Side-chain chemistry of a minibinder against a phytase domain

The site on this phytase domain-containing protein from Gammaproteobacteria posed a mixed chemical problem. Its exposed strand edges needed hydrogen-bond partners, while the hydrophobic side chains beside them lay among acidic and basic groups that are costly to bury unpaired. A 64-residue minibinder had to accommodate all of these at once.

Target sequence: MQIHVDDSTKSLNAADAEQLTLGLTASGNKGYEGLAYDSKGKRLFVARERDPVQIIEVRGFPRVNADAPGNLQVITDGKRDGKLSVRDLSSLQFDEASGHLLALSDESKRILELDTTGRPIGSGSLKEGDMGLSKSVPQAEGMAMDDEGTLYLVSEPNLFYVFRKP

Starting binder sequence: MRLDLDRIYDEEDLTLLSDNTVEVGGRVIYIPPDLPNDVILKKDGDRVFVLDVEENTVYVYKEE

Modelled complex:
């Protein structure tokens, strides 16, 4: 948590920050490591990396206004999660143009695409010979997307990939 | 969806501007890598979502 205030700087004000703690008391596994937000749908997505992999949708956080308390909803789908068929989830990214959620699996070398309702509808392979790659992505750790739909992906050791739609 | 590799940059090509922000090809990109701070960031307009991996807590800050 960080507090920084001055007249001309952009800063994060922790005193006014909304927060949401996710209940992972019994798993004993690594915590949540994926984060994405759907601006139009007002949906927060958080991914548990493994054991089991899980994608959680949260509605009502953050609050839209200071009006009536938002109905906080934490939505899970264990059947869908069990069918993702990946070994881990390393990152999430929401594609505002399509309304689809992208989920990165480093261990499975895939980027999953989930439709607006959370169903898997396709994937891209991060292995040699796929998506124009001459070598597999060694250790994919994060994704971002710009307004034009270009996907940026970071991998160790210090590699930065730019993928475009054909 | 279908994607095709356009370019790969390595450490010599990247300019780190701030926490989880890099400049690539003249564009500023917010990348939530696994940093020593154990946090993941995502921006949404003037808001910044921060996942604290150790606490399993999502914070939302307003960027001023």
């Amino acid at each position: 948590m960080q507090i920084h205030v001055d007249d001309s700087t952009k800063s994060l004000n922790a005193a006014d920050a909304e927060q949401l703690t996710l209940g992972l008391t019994a798993s004993g596994n690594k915590g949540y490591e994926g984060l994405a937000y759907d601006s139009k749908g007002k949906r927060l997505f958080v991914a548990r990396e493994r054991d089991p992999v899980q994608i959680i949708e949260v509605r009502g956080f953050p609050r839209v206004n200071a009006d009536a308390p938002g109905n906080l909803q934490v939505i899970t789908d264990g059947k869908r999660d069990g069918k993702l068929s990946v070994r881990d989830l390393s990152s999430l990214q929401f594609d505002e143009a399509s309304g689809h959620l992208l989920a990165l699996s480093d261990e499975s070398k895939r980027i999953l695409e989930l439709d607006t309702t959370g169903r898997p509808i396709g994937s891209g392979s991060l292995k040699e010979g796929d998506m124009g790659l001459s070598k597999s992505v060694p250790q994919a750790e994060g994704m971002a997307m710009d307004d034009e739909g270009t996907l940026y992906l970071v991998s160790e050791p210090n590699l930065f990939y730019v993928f475009r739609k054909p | 969806m279908r994607l095709d590799l356009d370019r790969i940059y390595d450490e010599e090509d990247l300019t780190l501007l701030s926490d989880n922000t890099v400049e690539v090809g003249g564009r500023v990109i917010y990348i939530p890598p696994d940093l020593p701070n154990d946090v993941i960031l995502k921006k949404d307009g003037d808001r910044v979502f921060v996942l604290d991996v150790e606490e399993n807590t999502v914070y939302v800050y307003k960027e001023e």

All structures and binding outcomes described here were computed, not measured. Each step applied binder mutations to the best design so far, called the parent, and a variant replaced the parent only when predicted to bind better.

In step 1, the binder with D4→E + R7→F + I29→N + K42→E was predicted to underperform the parent. It could not be placed reliably on the target, so its new contacts were unknown. In the parent, binder D4 and R7 paired with the target's backbone, I29 lay against target Y152, and K42 hydrogen-bonded to target L92 and Q93. Making position 29 polar or reversing the charge at 42 could have hurt, but neither was isolated.

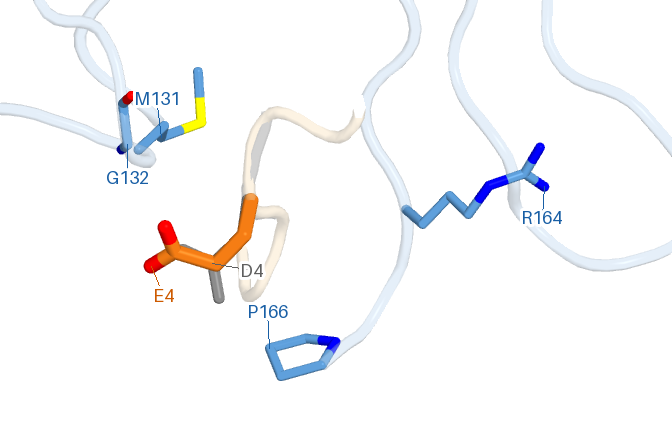
D4→E, with the old side chain in gray, the new one in orange and target M131, G132, R164 and P166 in blue. In every panel, a dashed line is a polar contact in that particular model; the text goes by what most predictions agree on, which may be fewer bonds.

In the F49→K variant of step 2, predicted binding was weaker than in the parent. The binder's phenylalanine had projected from a strand onto target Y37, L44 and P62. No dependable arrangement emerged for the lysine variant, but a charged amine probably suited this hydrophobic patch poorly.

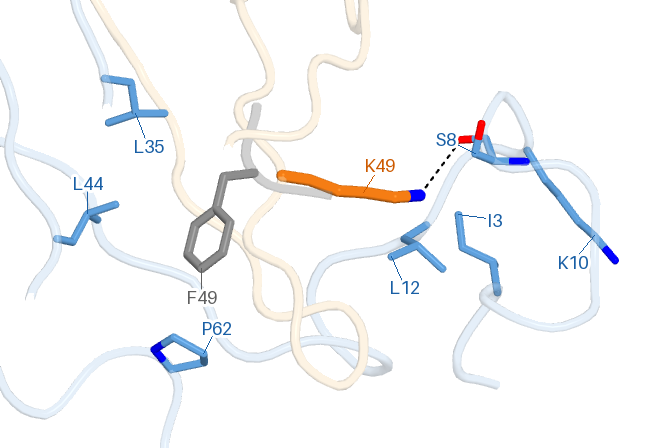
F49→K with target residues including L35, L44 and P62.

Predicted binding of the R7→S + E11→N variant in step 3 was essentially unchanged. Binder positions 7 and 11 kept their backbone hydrogen bonds to target V162 and N158, respectively, although a further bond from E11 to N158 disappeared. Both positions seemed to work mainly through the backbone.

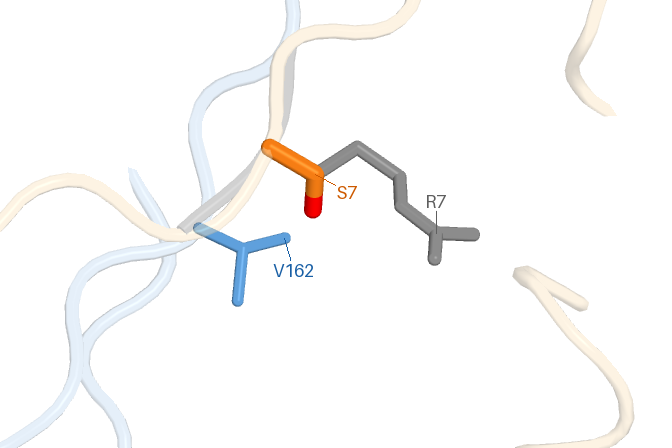
R7→S beside target V162.

In step 4, D4→E + I8→V + F49→H + Y61→Q made the binder's predicted binding worse, and the modelled complex was too uncertain to interpret. In the parent, binder I8 had touched target Y161, and Y61 the stretch around target A14. Putting a more polar residue at binder position 49 echoed step 2, though any of the mutations could have contributed.

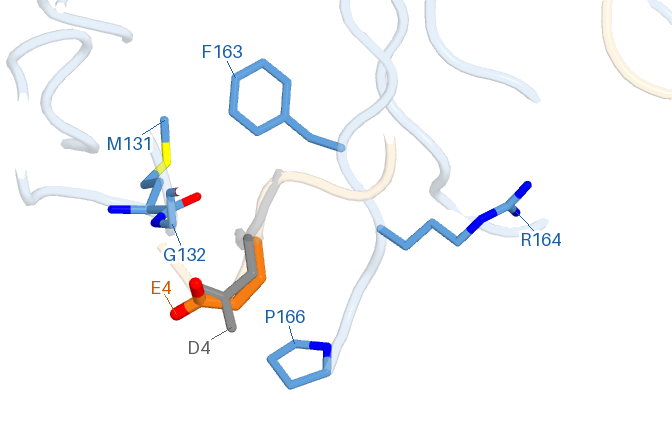
D4→E with target M131, G132, F163, R164 and P166.

The binder with G25→E, in step 5, was expected to bind far more avidly than the parent and replaced it. The loop glycine had made no lasting contact, whereas glutamate formed a salt bridge with target R164. Nearby, binder R27 gained a salt bridge to target D147, and binder V24 reached target Y152. The new charge pair plausibly anchored this whole turn.

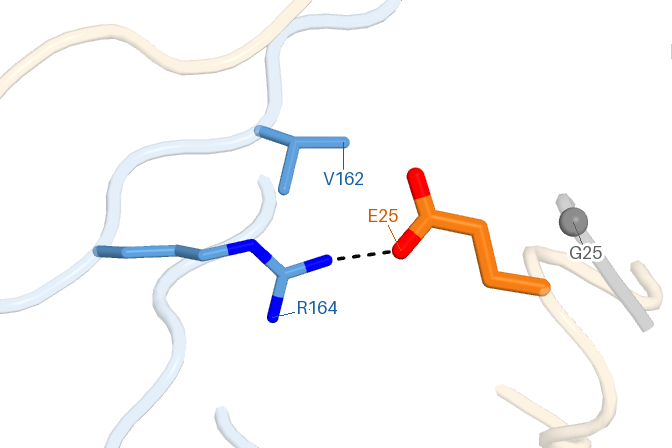
G25→E beside target V162 and R164.

In step 6, the binder with R7→A + E25→R + N56→Y + V58→I fell far short of the parent in predicted binding. Binder A7, Y56 and I58 kept their backbone pairing and found new packing, with the tyrosine against target N29 and K30. Binder R25, however, put a positive charge beside target R164 where the salt bridge had been. That reversal was the likeliest cause, although this step alone could not show it.

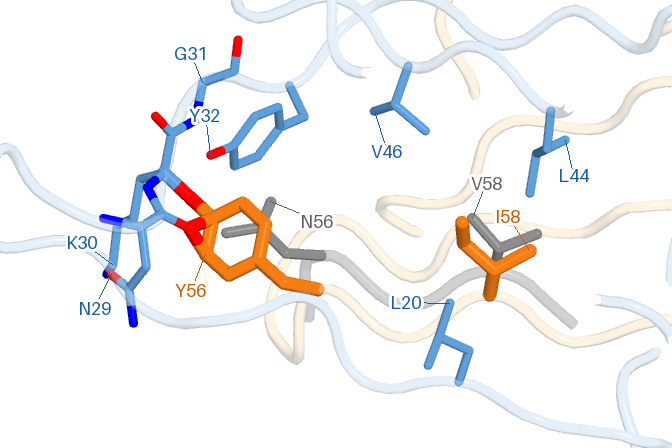
N56→Y + V58→I with target residues including L20, N29, K30, Y32 and L44.

In the K42→I variant of step 7, the modelled association was weaker than in the parent. From its strand, the binder's lysine had rested on target L35 while hydrogen-bonding to Q93 and the backbone of L92 and M143. Isoleucine touched target L35 and A36 but had no side-chain donor, suggesting that hydrophobic contact could not replace the amine's bonds.

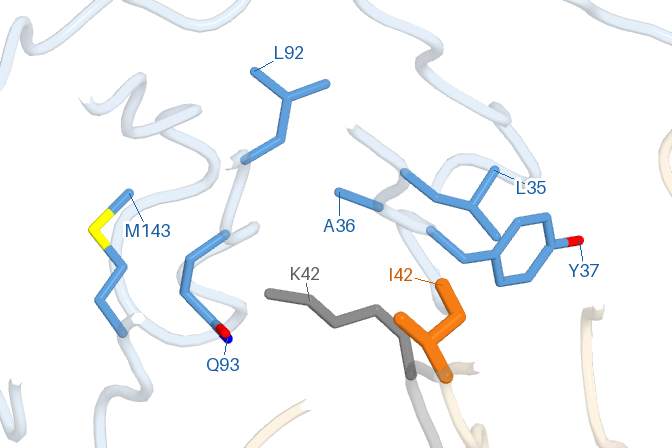
K42→I among target L35, A36, Y37, L92, Q93 and M143.

For the D34→K variant in step 8, computed binding was about the same. The binder's loop aspartate had sat near the acidic target residues E141 and E156, and lysine removed that like-charge pairing and hydrogen-bonded to target N158. The contacts did not explain why this brought no gain.

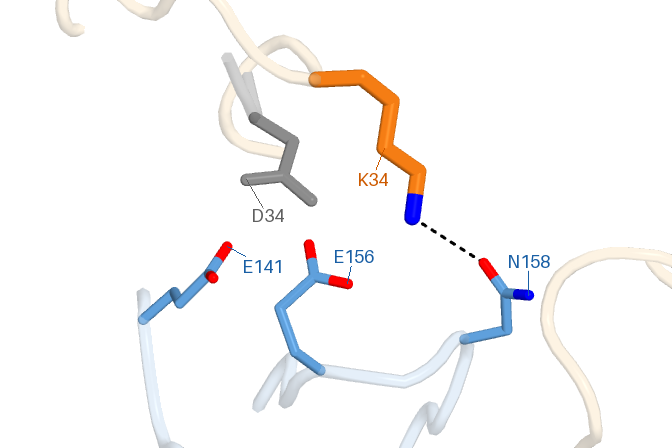
D34→K with target E141, E156 and N158.

In step 9, L5→A + D6→E worsened predicted binding. Both positions in the binder's first strand kept their backbone pairing, and E6 retained the salt bridge to target R164. Alanine no longer reached target G132 and Y161, and glutamate lost the packing against target V162. Uncompensated loss of contact may have been responsible, but the two mutations could not be separated.

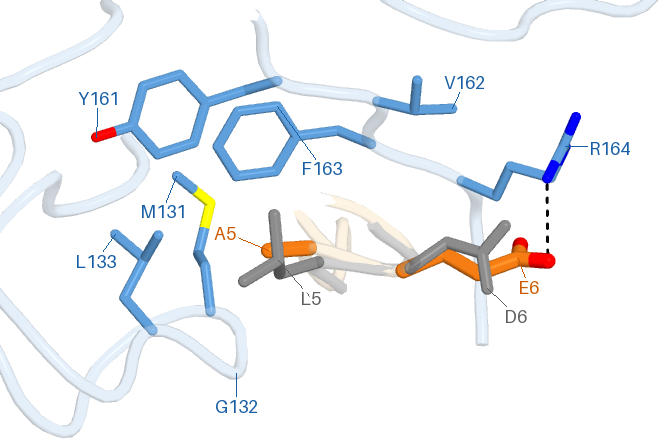
L5→A + D6→E with target residues including G132, L133, Y161, V162 and R164.

With L3→F + R7→K + I8→V + V48→L in step 10, the binder was expected to hold the target more avidly and became the parent. Binder F3 kept leucine's contacts, including target L151 and F163, and extended to L102 and M145. Binder L48 newly touched target V5, while K7 and V8 preserved the earlier contacts. Fuller hydrophobic packing was a reasonable explanation, without credit going to any one mutation.

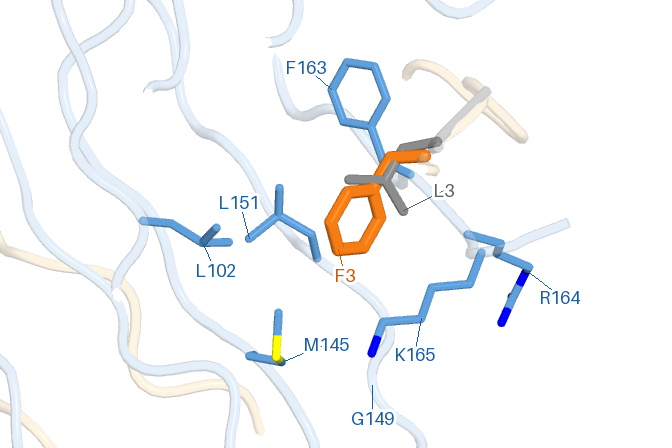
L3→F with target residues including L102, M145, L151 and F163.

In step 11, the binder with F3→L + D4→R + L41→I + D44→S roughly matched the parent in predicted binding. Binder L3 gave up target L102 and M145, and S44 lost a hydrogen bond to target S39 but removed a negative charge near E96. Binder R4 and I41 packed against target P166 and V5, respectively. Either gains offset losses, or the phenylalanine mattered less than its contacts implied.

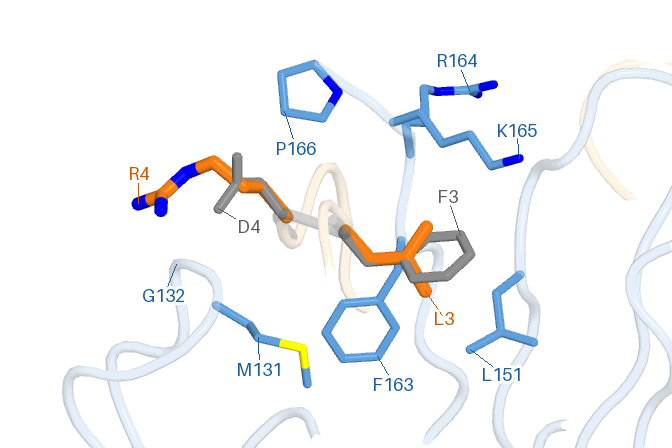
F3→L + D4→R with target residues including L151, F163, R164 and P166.

In the E25→R variant of step 12, predicted binding was far weaker than in the parent. The salt bridge with target R164 again gave way to neighbouring positive charges, this time with no accompanying mutation. Together with step 5, this argued strongly for charge complementarity at binder position 25.

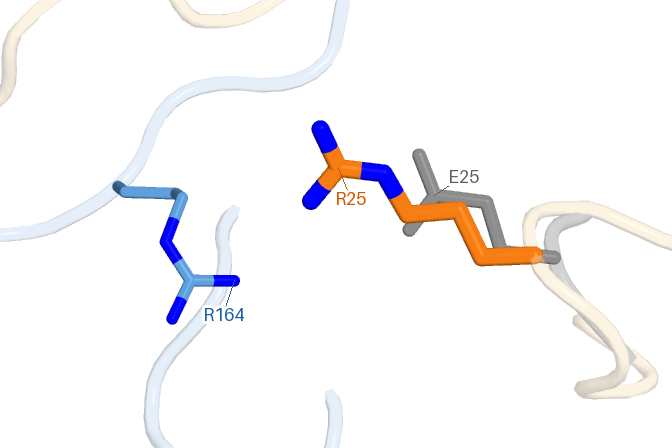
E25→R beside target R164.

Modelled binding of the Y61→V variant in step 13 was effectively unchanged. The tyrosine, on the binder's last strand, had covered target L12, N13, A14 and A17, whereas valine only grazed L12 and A17. That broad aromatic contact apparently contributed little.

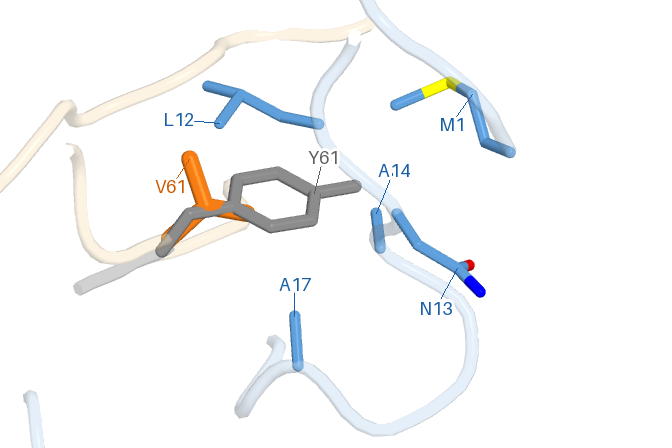
Y61→V with target M1, L12, N13, A14 and A17.

In step 14, N20→Y + P32→S + V60→I + E64→L made no clear difference to predicted binding. Binder Y20 traded a hydrogen bond to the backbone of target H4 for packing against I3, and binder L64 settled against target K10 and L12. Binder I60 reproduced valine's contacts, and S32, like the proline, found no stable partner. The added hydrophobic contacts brought no evident net benefit.

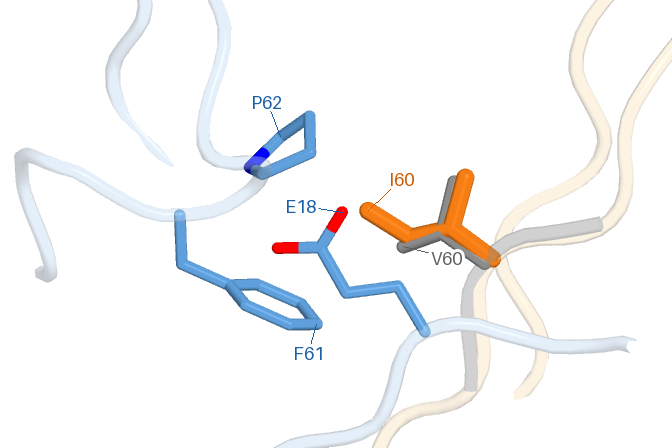
V60→I with target E18, F61 and P62.

The binder with D6→A + R27→K + N56→Q + V60→A, in step 15, was expected to bind about as avidly as the parent. Binder A6 lost the salt bridge to target R164, while K27 still paired with target D146 and E148. Backbone pairing survived at binder positions 6, 56 and 60, which may explain the tolerance. With E25 present, the acid at position 6 appeared dispensable.

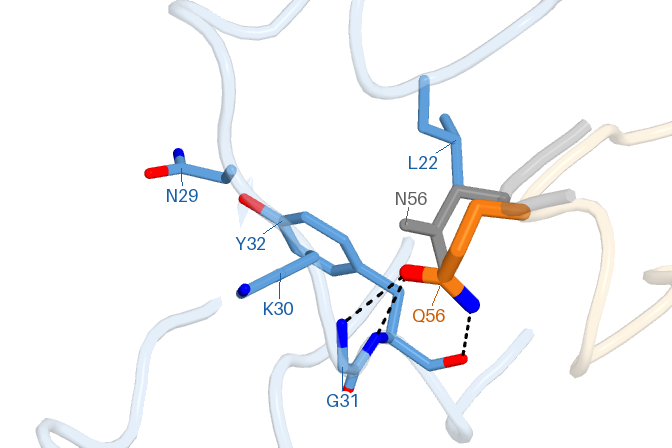
N56→Q with target L22, N29, K30, G31 and Y32.

In step 16, the binder with L14→A was predicted to underperform the parent. The shortened loop residue still touched target F160, but binder Y9 and V24 lost contact with that ring. Leucine may have organized a small hydrophobic cluster that alanine was too short to support.

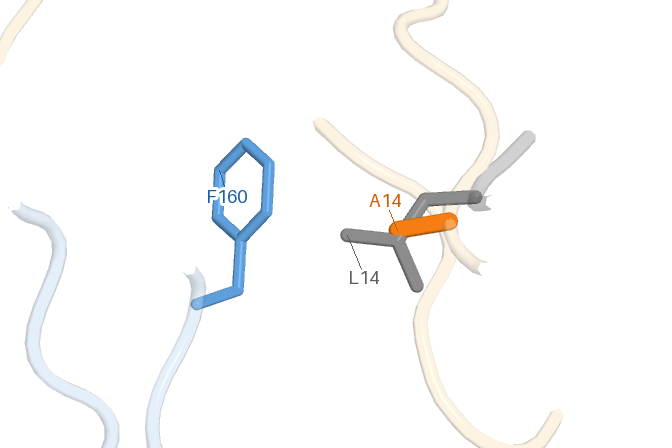
L14→A beside target F160.

In the L5→P + L17→E + K42→M + Y61→L variant of step 17, computed binding was far weaker than in the parent. Binder P5, which has no amide hydrogen, lost the backbone bond to target M131, and M42 lost lysine's bonds to target L92, Q93 and M143. Both were plausible causes, since binder position 17 had made little contact and 61 had already tolerated a smaller residue.

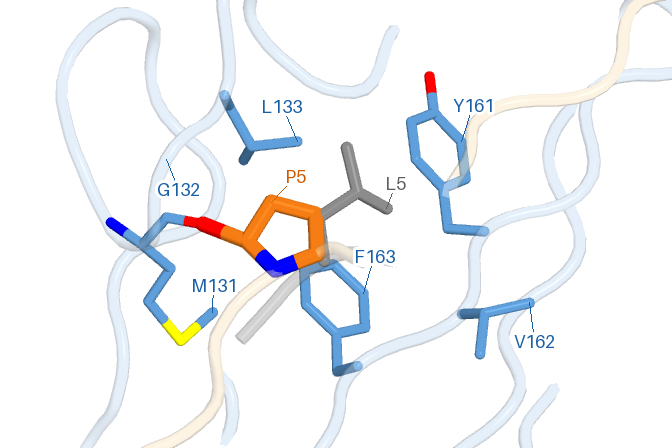
L5→P with target residues including M131, G132, L133 and F163.

Predicted binding of the L5→N + P33→R variant in step 18 was improved, and both mutations were kept. Binder N5 lost packing against target G132 and Y161, as alanine had, but retained the backbone bond to M131 and added a hydrogen bond to the backbone of V162. In a binder loop, R33 reached target E141 and V154, where proline had lacked a steady partner. Either gain might have outweighed the departure of binder Y9 and I31 from target F160.

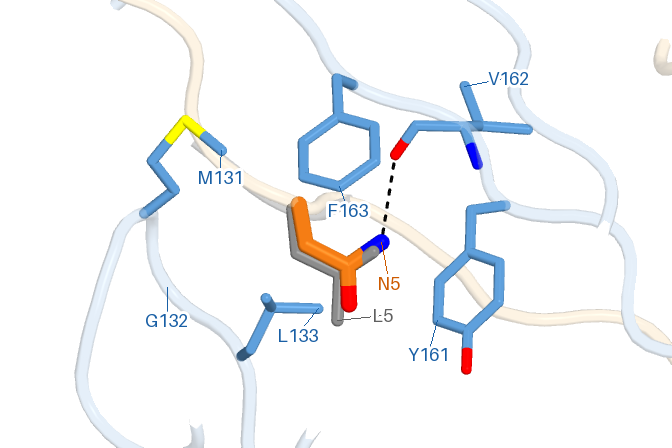
L5→N with target M131, G132, L133, Y161, V162 and F163.

That variant was the best design overall. It carried L3→F + L5→N + R7→K + I8→V + G25→E + P33→R + V48→L and was predicted to bind far better than the starting binder, with a confidently modelled interface.

Final binder sequence: MRFDNDKVYDEEDLTLLSDNTVEVEGRVIYIPRDLPNDVILKKDGDRLFVLDVEENTVYVYKEE

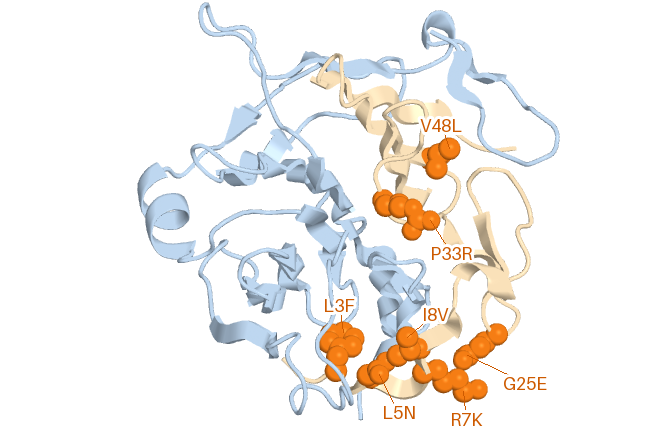
The whole final complex, with the target in pale blue, the binder in pale orange and side chains that differ from the start as orange spheres.

Overall, the predictions favored a binder that paired with two target strand edges, using positions 4 to 9 along target F160 to R164, and positions 56 to 60 along target E18 to L22. The clearest side-chain preferences were an acid at binder position 25 facing target R164, and a lysine at 42 donating hydrogen bonds to target L92, Q93 and M143. Large hydrophobic residues were favored at binder position 49, where phenylalanine met target Y37, L44 and P62, and at 14, where leucine met target F160.

Binder F3 and L48, and later N5 and R33, were favored only as parts of combinations, while positions 7, 34, 60 and 61 tolerated substitution. The predictions argued against a positive charge at 25, loss of the amine at 42, a charged residue such as lysine at 49 and a small one at 14. Less directly, they also argued against a proline at 5 that interrupted backbone pairing.